Substitutions in a minibinder against a Clostridium tetratricopeptide repeat protein

Target, a tetratricopeptide repeat protein from Clostridium: MKNIDKALNINPNYGYGRFNKALAYELYGHYDEALSWYDKALEVEKYVWSYYGKASIYGRRGDVANTVKYLKIAIDMQESVKEEAKKEKDFDNVRNSKEFMELVK

Starting binder: SPSSTRAQPINDLARLLVEFGLIKEVPPPDLSPEERVEYLAEALRRHYEEHGPSEEGVSAEEAARILARGVFFLTEALAAEEAAAAERERQ

Predicted complex (target, then binder):
Amino acid sequence: MKNIDKALNINPNYGYGRFNKALAYELYGHYDEALSWYDKALEVEKYVWSYYGKASIYGRRGDVANTVKYLKIAIDMQESVKEEAKKEKDFDNVRNSKEFMELVK
Amino acid sequence: SPSSTRAQPINDLARLLVEFGLIKEVPPPDLSPEERVEYLAEALRRHYEEHGPSEEGVSAEEAARILARGVFFLTEALAAEEAAAAERERQ
Repeated sequence: MKNIDKALNINPNYGYGRFNKALAYELYGHYDEALSWYDKALEVEKYVWSYYGKASIYGRRGDVANTVKYLKIAIDMQESVKEEAKKEKDFDNVRNSKEFMELVK
Repeated sequence: SPSSTRAQPINDLARLLVEFGLIKEVPPPDLSPEERVEYLAEALRRHYEEHGPSEEGVSAEEAARILARGVFFLTEALAAEEAAAAERERQ
């Protein structure tokens, strides 16, 4: 148990705590703050779903370039993200772009 | 314990939502993790039904969807980190 606790202490609460802050701002509709906290979470841990969270915010804003940028990073880290992106309503404003369609095909 | 690990990030999120004024109180402590998510989703729905969508367009339905997805991702990451830590411990 002690060694497991030590392994979890390599930023176990920093990553999830910052991710939680980003998610809370996203739920509040404060997307710039949410994006900033996703970045702060990524400073301590390269977490696939922090990249996905950024992509989804840019998708809701209709920003094709940033959506594809961050979604590509997430897909490269974890292939299953592609299937999540296909059904994610946050991408409806970018779904018909060539860049997005090529990324998730 | 494994079940309390999944509950902690949901509890921490709930405290932030209270701090932001999006919900009035955290879920009762005896709820399962799934029940806590449902509690938060309902509380967020009531908030946005009373106050209308946010300026960025977060509605009651969008808040529930964002919450469910975000908690799933968070608990998945924590489970993966616990499994990796346990594996390193076994060497």

All structures and binding effects described here are computed, not measured.

1. Q8E+V58S changes binder Q8, which grazes target Y16, and loop residue V58, which rests on target G29 and Y31. Judged against the starting design, the initial reference, the predicted hold on the target is looser. E8 still grazes that tyrosine, S58 only skims target E26 to G29 and Y31, and binder E56 loses its salt bridge to target R61. A loosened loop may contribute, but neither substitution is tested alone.

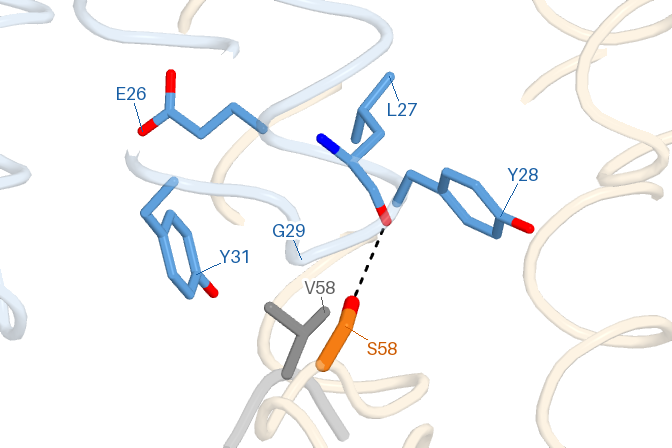
V58S beside target E26 to G29 and Y31, with the old side chain gray, the new one orange and target residues blue. Here and below, any dashes link polar atoms that lie close in one sampled model; the description keeps to bonds found in a majority of the models.

2. L22A+Y48F+R69Q alters L22, which lies against target L27 and Y28; Y48, hydrogen-bonded to the target L27 backbone; and R69, salt-bridged to target E26, E88 and D90. The predicted call is greatly reduced binding. No reliable complex emerges. Lost bulk, a lost hydroxyl and lost charge are all plausible causes.

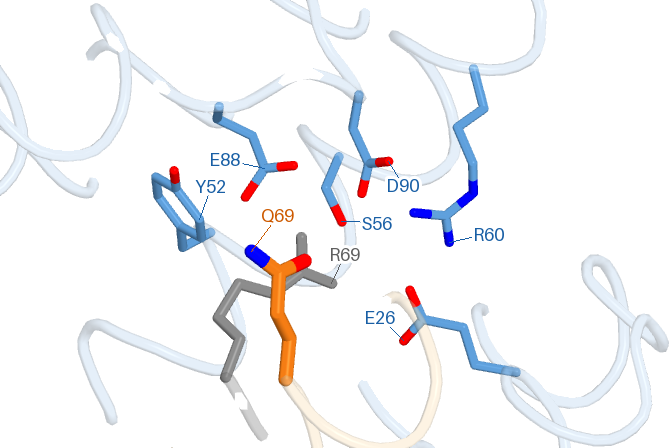
R69Q overlaid on the reference pose, near target E26, R60, E88 and D90.

3. R69Y+L78Y puts tyrosines in place of the salt-bridging arginine and of L78, which contacts target Y16. According to the model, the pair likely diminishes binding severely. The binder cannot be placed with confidence, perhaps because neutral tyrosine cannot balance the target's clustered carboxylates.

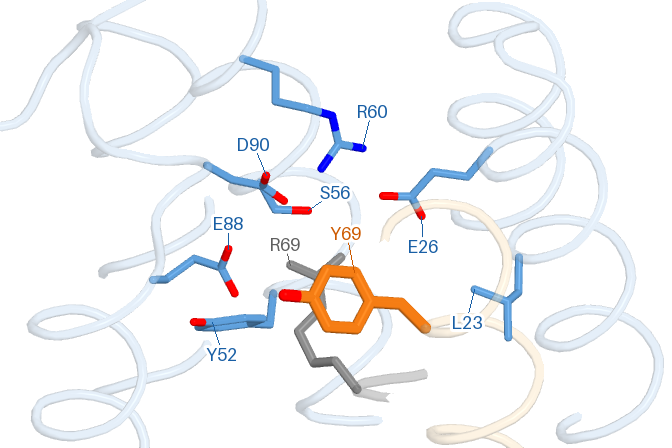
R69Y overlaid on the reference pose, near target E26, Y52, E88 and D90.

4. V58I+L67V+R69I changes V58, next to target G29 and Y31, and L67, against target L27, along with the salt-bridging R69. On evaluation, the set is predicted to hurt binding badly. The bound arrangement is uncertain. Isoleucine would offer the acidic patch neither charge nor hydrogen bonds, though the other substitutions may share the cost.

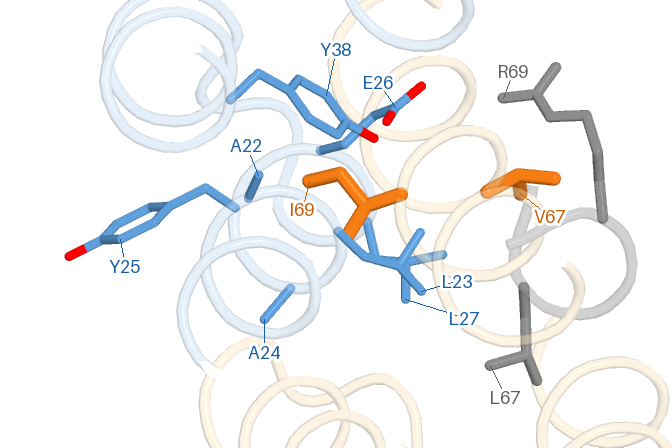
R69I and L67V overlaid on the reference pose, near target A22 to L27 and Y38.

5. L67Y+F73L alters L67, on target L27, and F73, whose ring meets target W49 and Y52. Relative to the reference, the modelled grip is looser. Y67 keeps its partner, and L73 retains target W49 and a backbone hydrogen bond to target Y47 but loses Y52. Leucine may lack the reach for this aromatic surface. The salt bridge from binder E56 to target R61 also disappears.

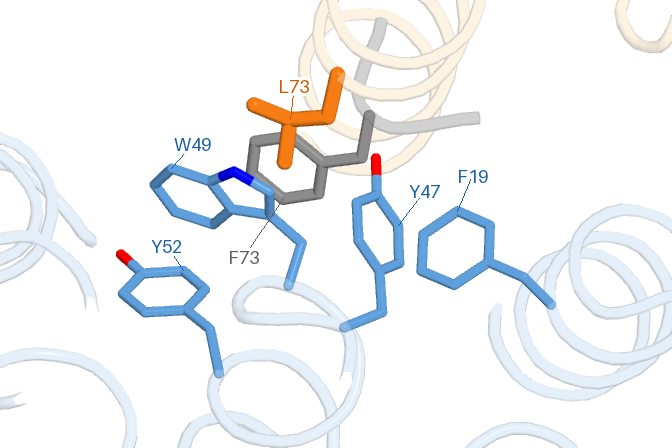
F73L with target F19, Y47, W49 and Y52.

6. G70P+L74Y changes G70, which brushes target F19 and L23, and L74, seated on target Y16, F19 and N20. The prediction here is reduced binding. P70 contacts target L23 and Y74 hydrogen-bonds to target N20, but the binder shifts, losing salt bridges to target R61 and D90. Proline may strain helix 3, or the larger tyrosine may displace it.

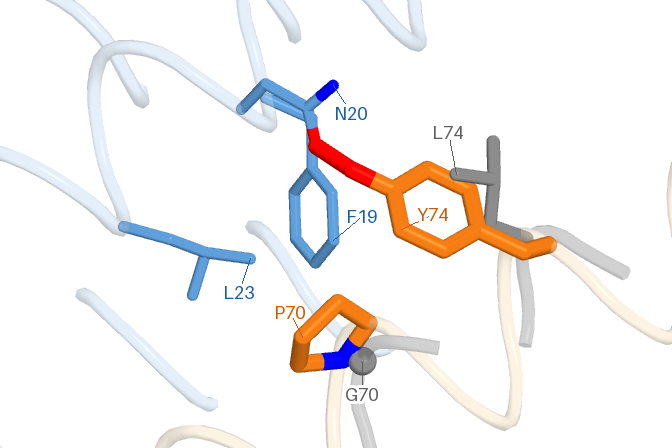
L74Y and G70P near target F19, N20 and L23, with the reference binder overlaid on the new pose.

7. R65K+E81K replaces R65, salt-bridged to target E88 and D90, and E81, close to the like-charged target E45. The model suggests that binding is greatly diminished. K81 pairs with target E45, but K65 finds no stable partner and the binder moves. Positive charge alone may be insufficient at 65, where arginine's branched guanidinium could better span neighboring carboxylates.

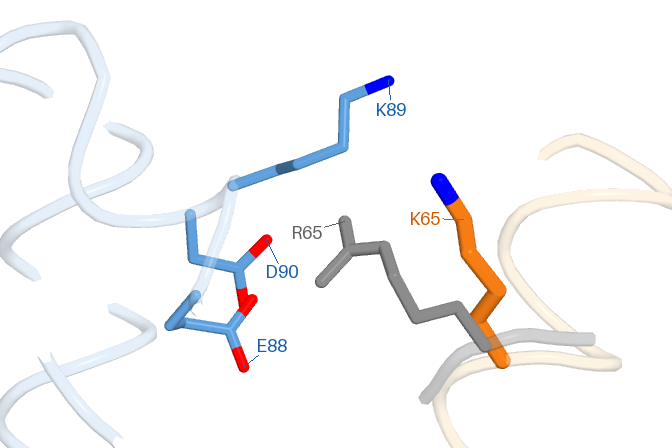
R65K with target E88, K89 and D90.

8. L17V+R65M+G70D changes L17, on target A24 and L27, the salt-bridging R65, and G70, lightly touching target F19 and L23. Together they seem, in the computation, to cut affinity sharply. No dependable pose results. Removing a cation near target acids, shortening a packing side chain and placing aspartate by nonpolar residues could each contribute.

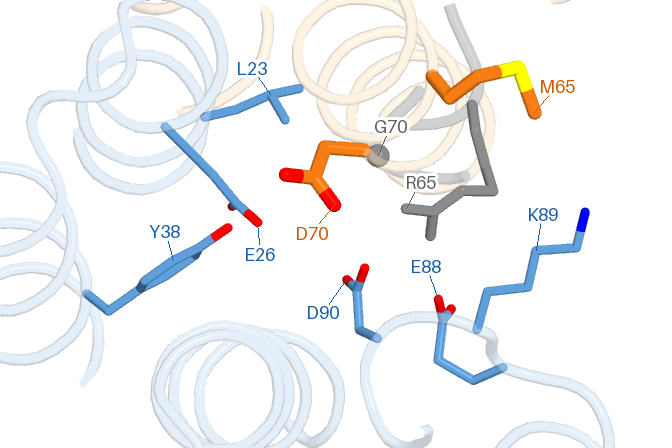
R65M and G70D overlaid on the reference pose, near target L23, E26, E88 and D90.

9. L44D+V71T replaces L44, which rests against target L27, and V71, which grazes target L23. Evaluation predicts that the pair hurts binding severely. The complex is left unresolved. Burying aspartate against leucine is probably costly, and either polar substitution might disturb the binder's own packing.

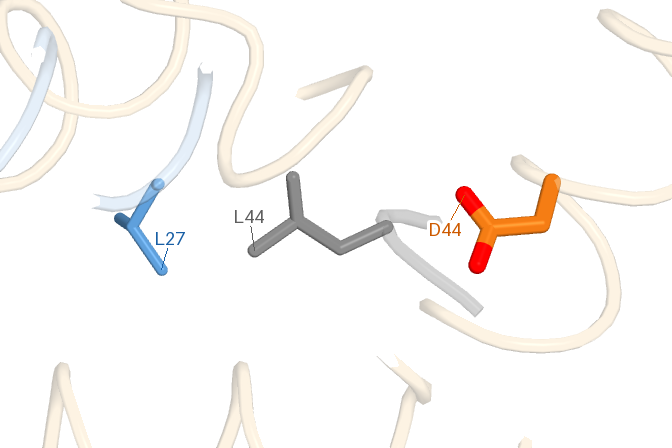
L44D overlaid on the reference pose, beside target L27.

10. L22K+L74Y+E89K alters L22, on target L27 and Y28; L74, on target Y16, F19 and N20; and E89, which has no lasting target contact. Predicted affinity appears to fall steeply. The model settles on no trustworthy arrangement. Lysine at 22 and tyrosine at 74 may fit poorly into sites that suit leucine.

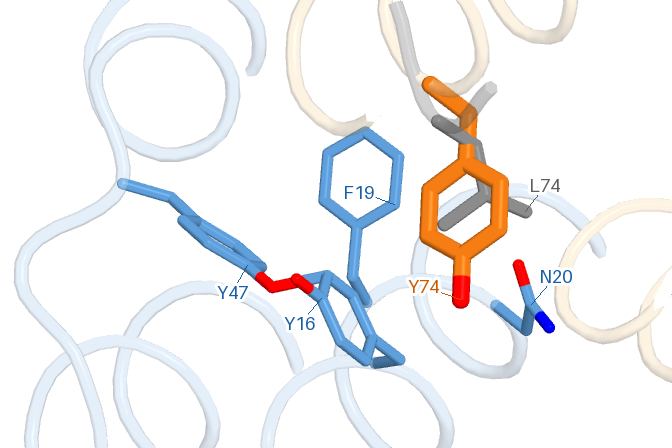
L74Y with target Y16, F19, N20 and Y47.

11. L17F+L22M exchanges L17, against target A24 and L27, and L22, against target L27 and Y28. Compared with the reference, the computed hold is far looser. F17 keeps its partners, M22 retains only target Y28, and binder E19 gains contact with target I4. These modest changes do not explain so large a loss.

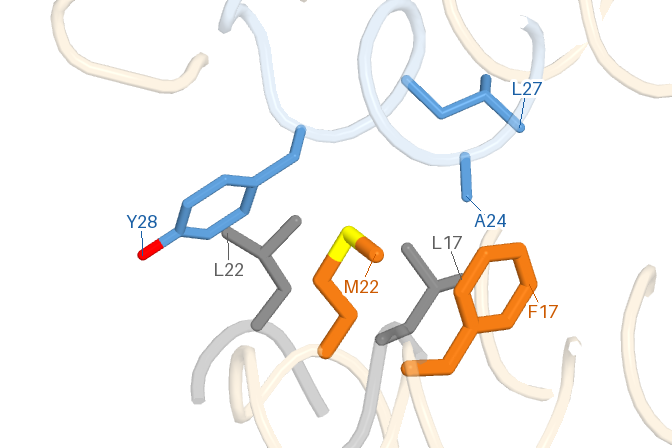
L22M and L17F with target A24, L27 and Y28.

12. L17F+E56M+R69Y changes L17, on target A24 and L27; E56, which touches target G29 and Y31 and pairs with R61; and R69 at the acidic patch. The predicted verdict is much weaker binding. New contacts cannot be assigned reliably. Lost salt bridges are a likely cause, although F17 may also contribute.

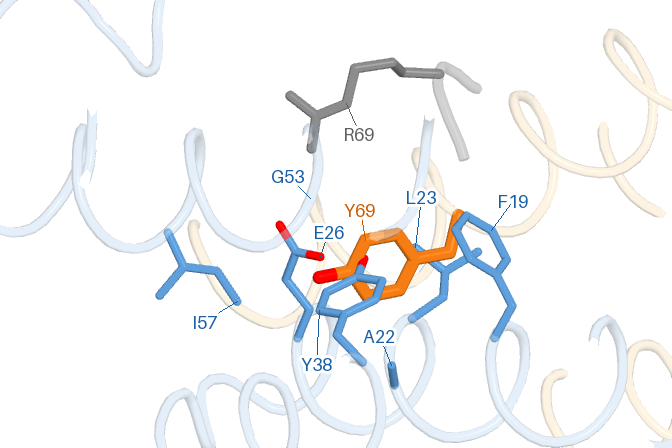
R69Y overlaid on the reference pose, near target F19, L23, E26 and Y38.

13. L16I+V58S+E62D alters L16, on target N20, K21 and A24; V58, on target G29 and Y31; and E62, which lacks a steady target partner. From the model, the combination likely enhances binding, and it becomes the reference. I16 keeps target N20 and A24, S58 hydrogen-bonds to target Y31, and D62 forms a salt bridge with target R60 despite approaching target D90. Binder E56 gains a backbone hydrogen bond to the same arginine, whose engagement may explain the gain. V58S also occurs in the unfavorable design 1, so the accompanying substitutions appear to matter.

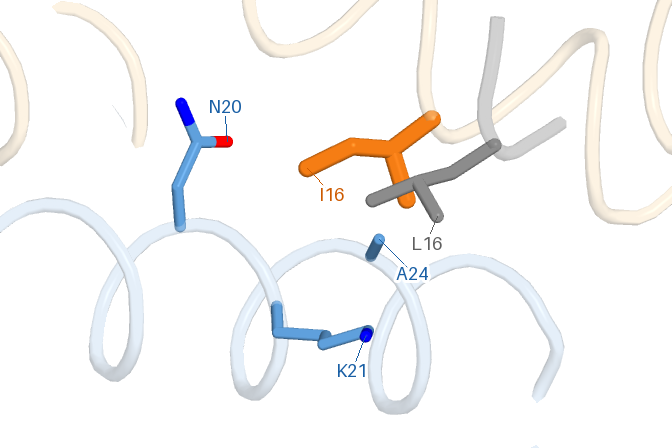
L16I with target N20, K21 and A24.

14. F73M+A77L changes F73, which in the new reference contacts target F19, W49 and Y52, and A77, on target Y16 and Y47. When evaluated, the pair helps predicted binding, and this design becomes the reference. M73 preserves the ring's contacts, L77 additionally reaches target F19, and both keep backbone hydrogen bonds to target Y47. Binder S58 now rests on target Y31 without hydrogen bonding. Leucine plausibly fills space among the aromatic rings, with flexible methionine adapting alongside, but their contributions are not separated.

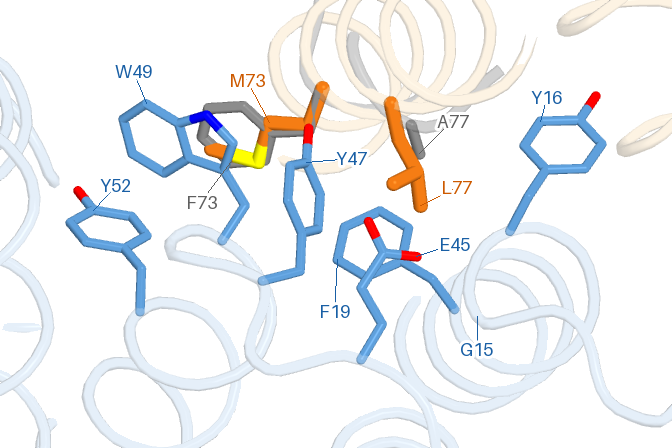
F73M and A77L with target Y16, F19, Y47, W49 and Y52.

15. M73F+L77A+L78V reverses the preceding substitutions on the aromatic surface and shortens L78, which touches target Y16. The set seems to diminish modelled affinity, so design 14 remains the reference. F73 and V78 keep their positions' contacts, but A77 loses target Y16 and F19, and binder D12 also releases target Y16. This is consistent with bulk at 77 being useful, without isolating it.

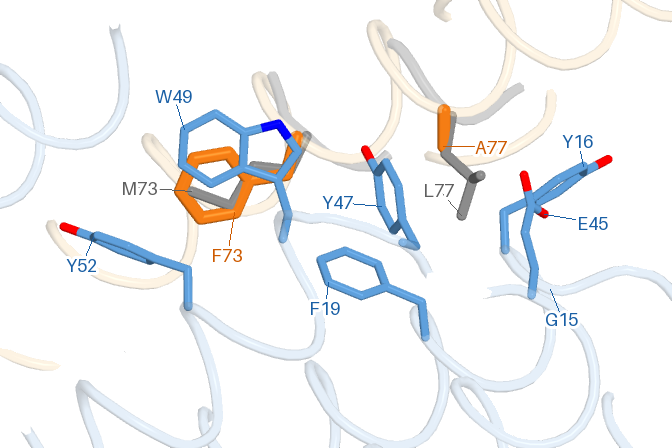
M73F and L77A with target Y16, F19, Y47, W49 and Y52.

16. E56L+G57E+R69E replaces E56, salt-bridged to target R61; G57, which has a backbone hydrogen bond to target R60; and R69, which engages the acidic patch and target S56. Judged against the reference, the expected hold is far looser. No credible pose is found. Glutamate at 69 probably repels the target's carboxylates, and the loop loses both an ion pair and glycine's flexibility.

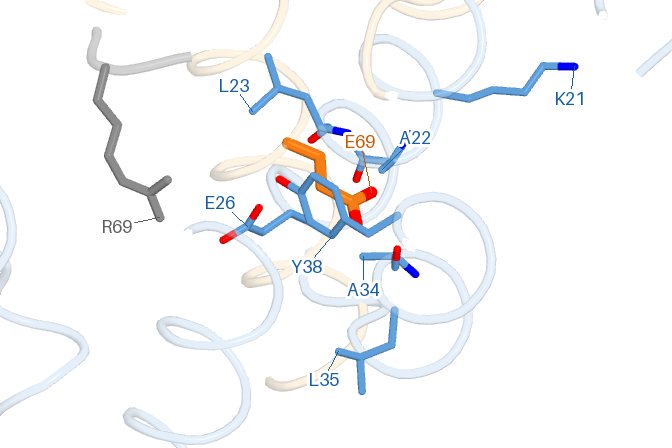
R69E overlaid on the reference pose, near target A22, L23, E26 and Y38.

The best overall is design 14, which carries L16I+V58S+E62D+F73M+A77L, has a confidently modelled interface and is predicted to bind far better than the start.

Final binder: SPSSTRAQPINDLARILVEFGLIKEVPPPDLSPEERVEYLAEALRRHYEEHGPSEEGSSAEDAARILARGVFMLTELLAAEEAAAAERERQ

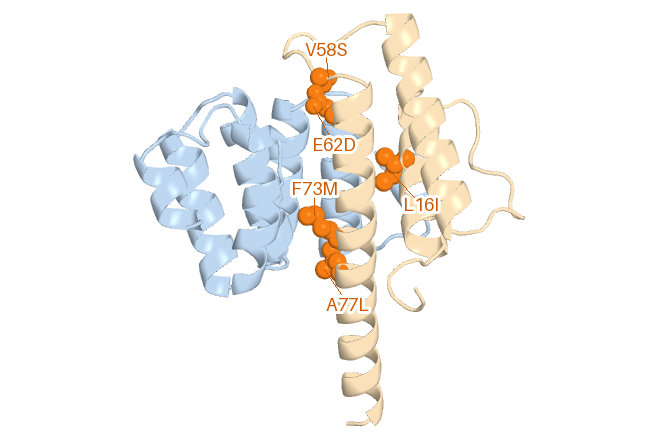
The final complex, with the target pale blue, the binder pale orange and side chains that differ from the start as orange spheres.

The predictions favor a binder that covers target L23, A24, L27 and Y28 with nonpolar side chains, notably leucines at 13, 17, 22, 44 and 67 and isoleucine at 16. The target's aromatic surface of Y16, F19, Y47, W49 and Y52 suits binder M73 with leucines at 74, 77 and 78. Charges are best matched by binder R65 and R69 at the acidic patch of target E26, E88 and D90, and by binder D62 and E56 at target R60 and R61, respectively.

The predictions disfavor replacing either binder arginine, putting charge at 22, 44 or 70, proline at 70, or aromatic rings at 17, 67 or 74, and shortening 77 and 78. Because every design combines substitutions, each of these preferences is an inference. The most consistent is to keep R69, since every design lacking it is predicted to bind far more weakly.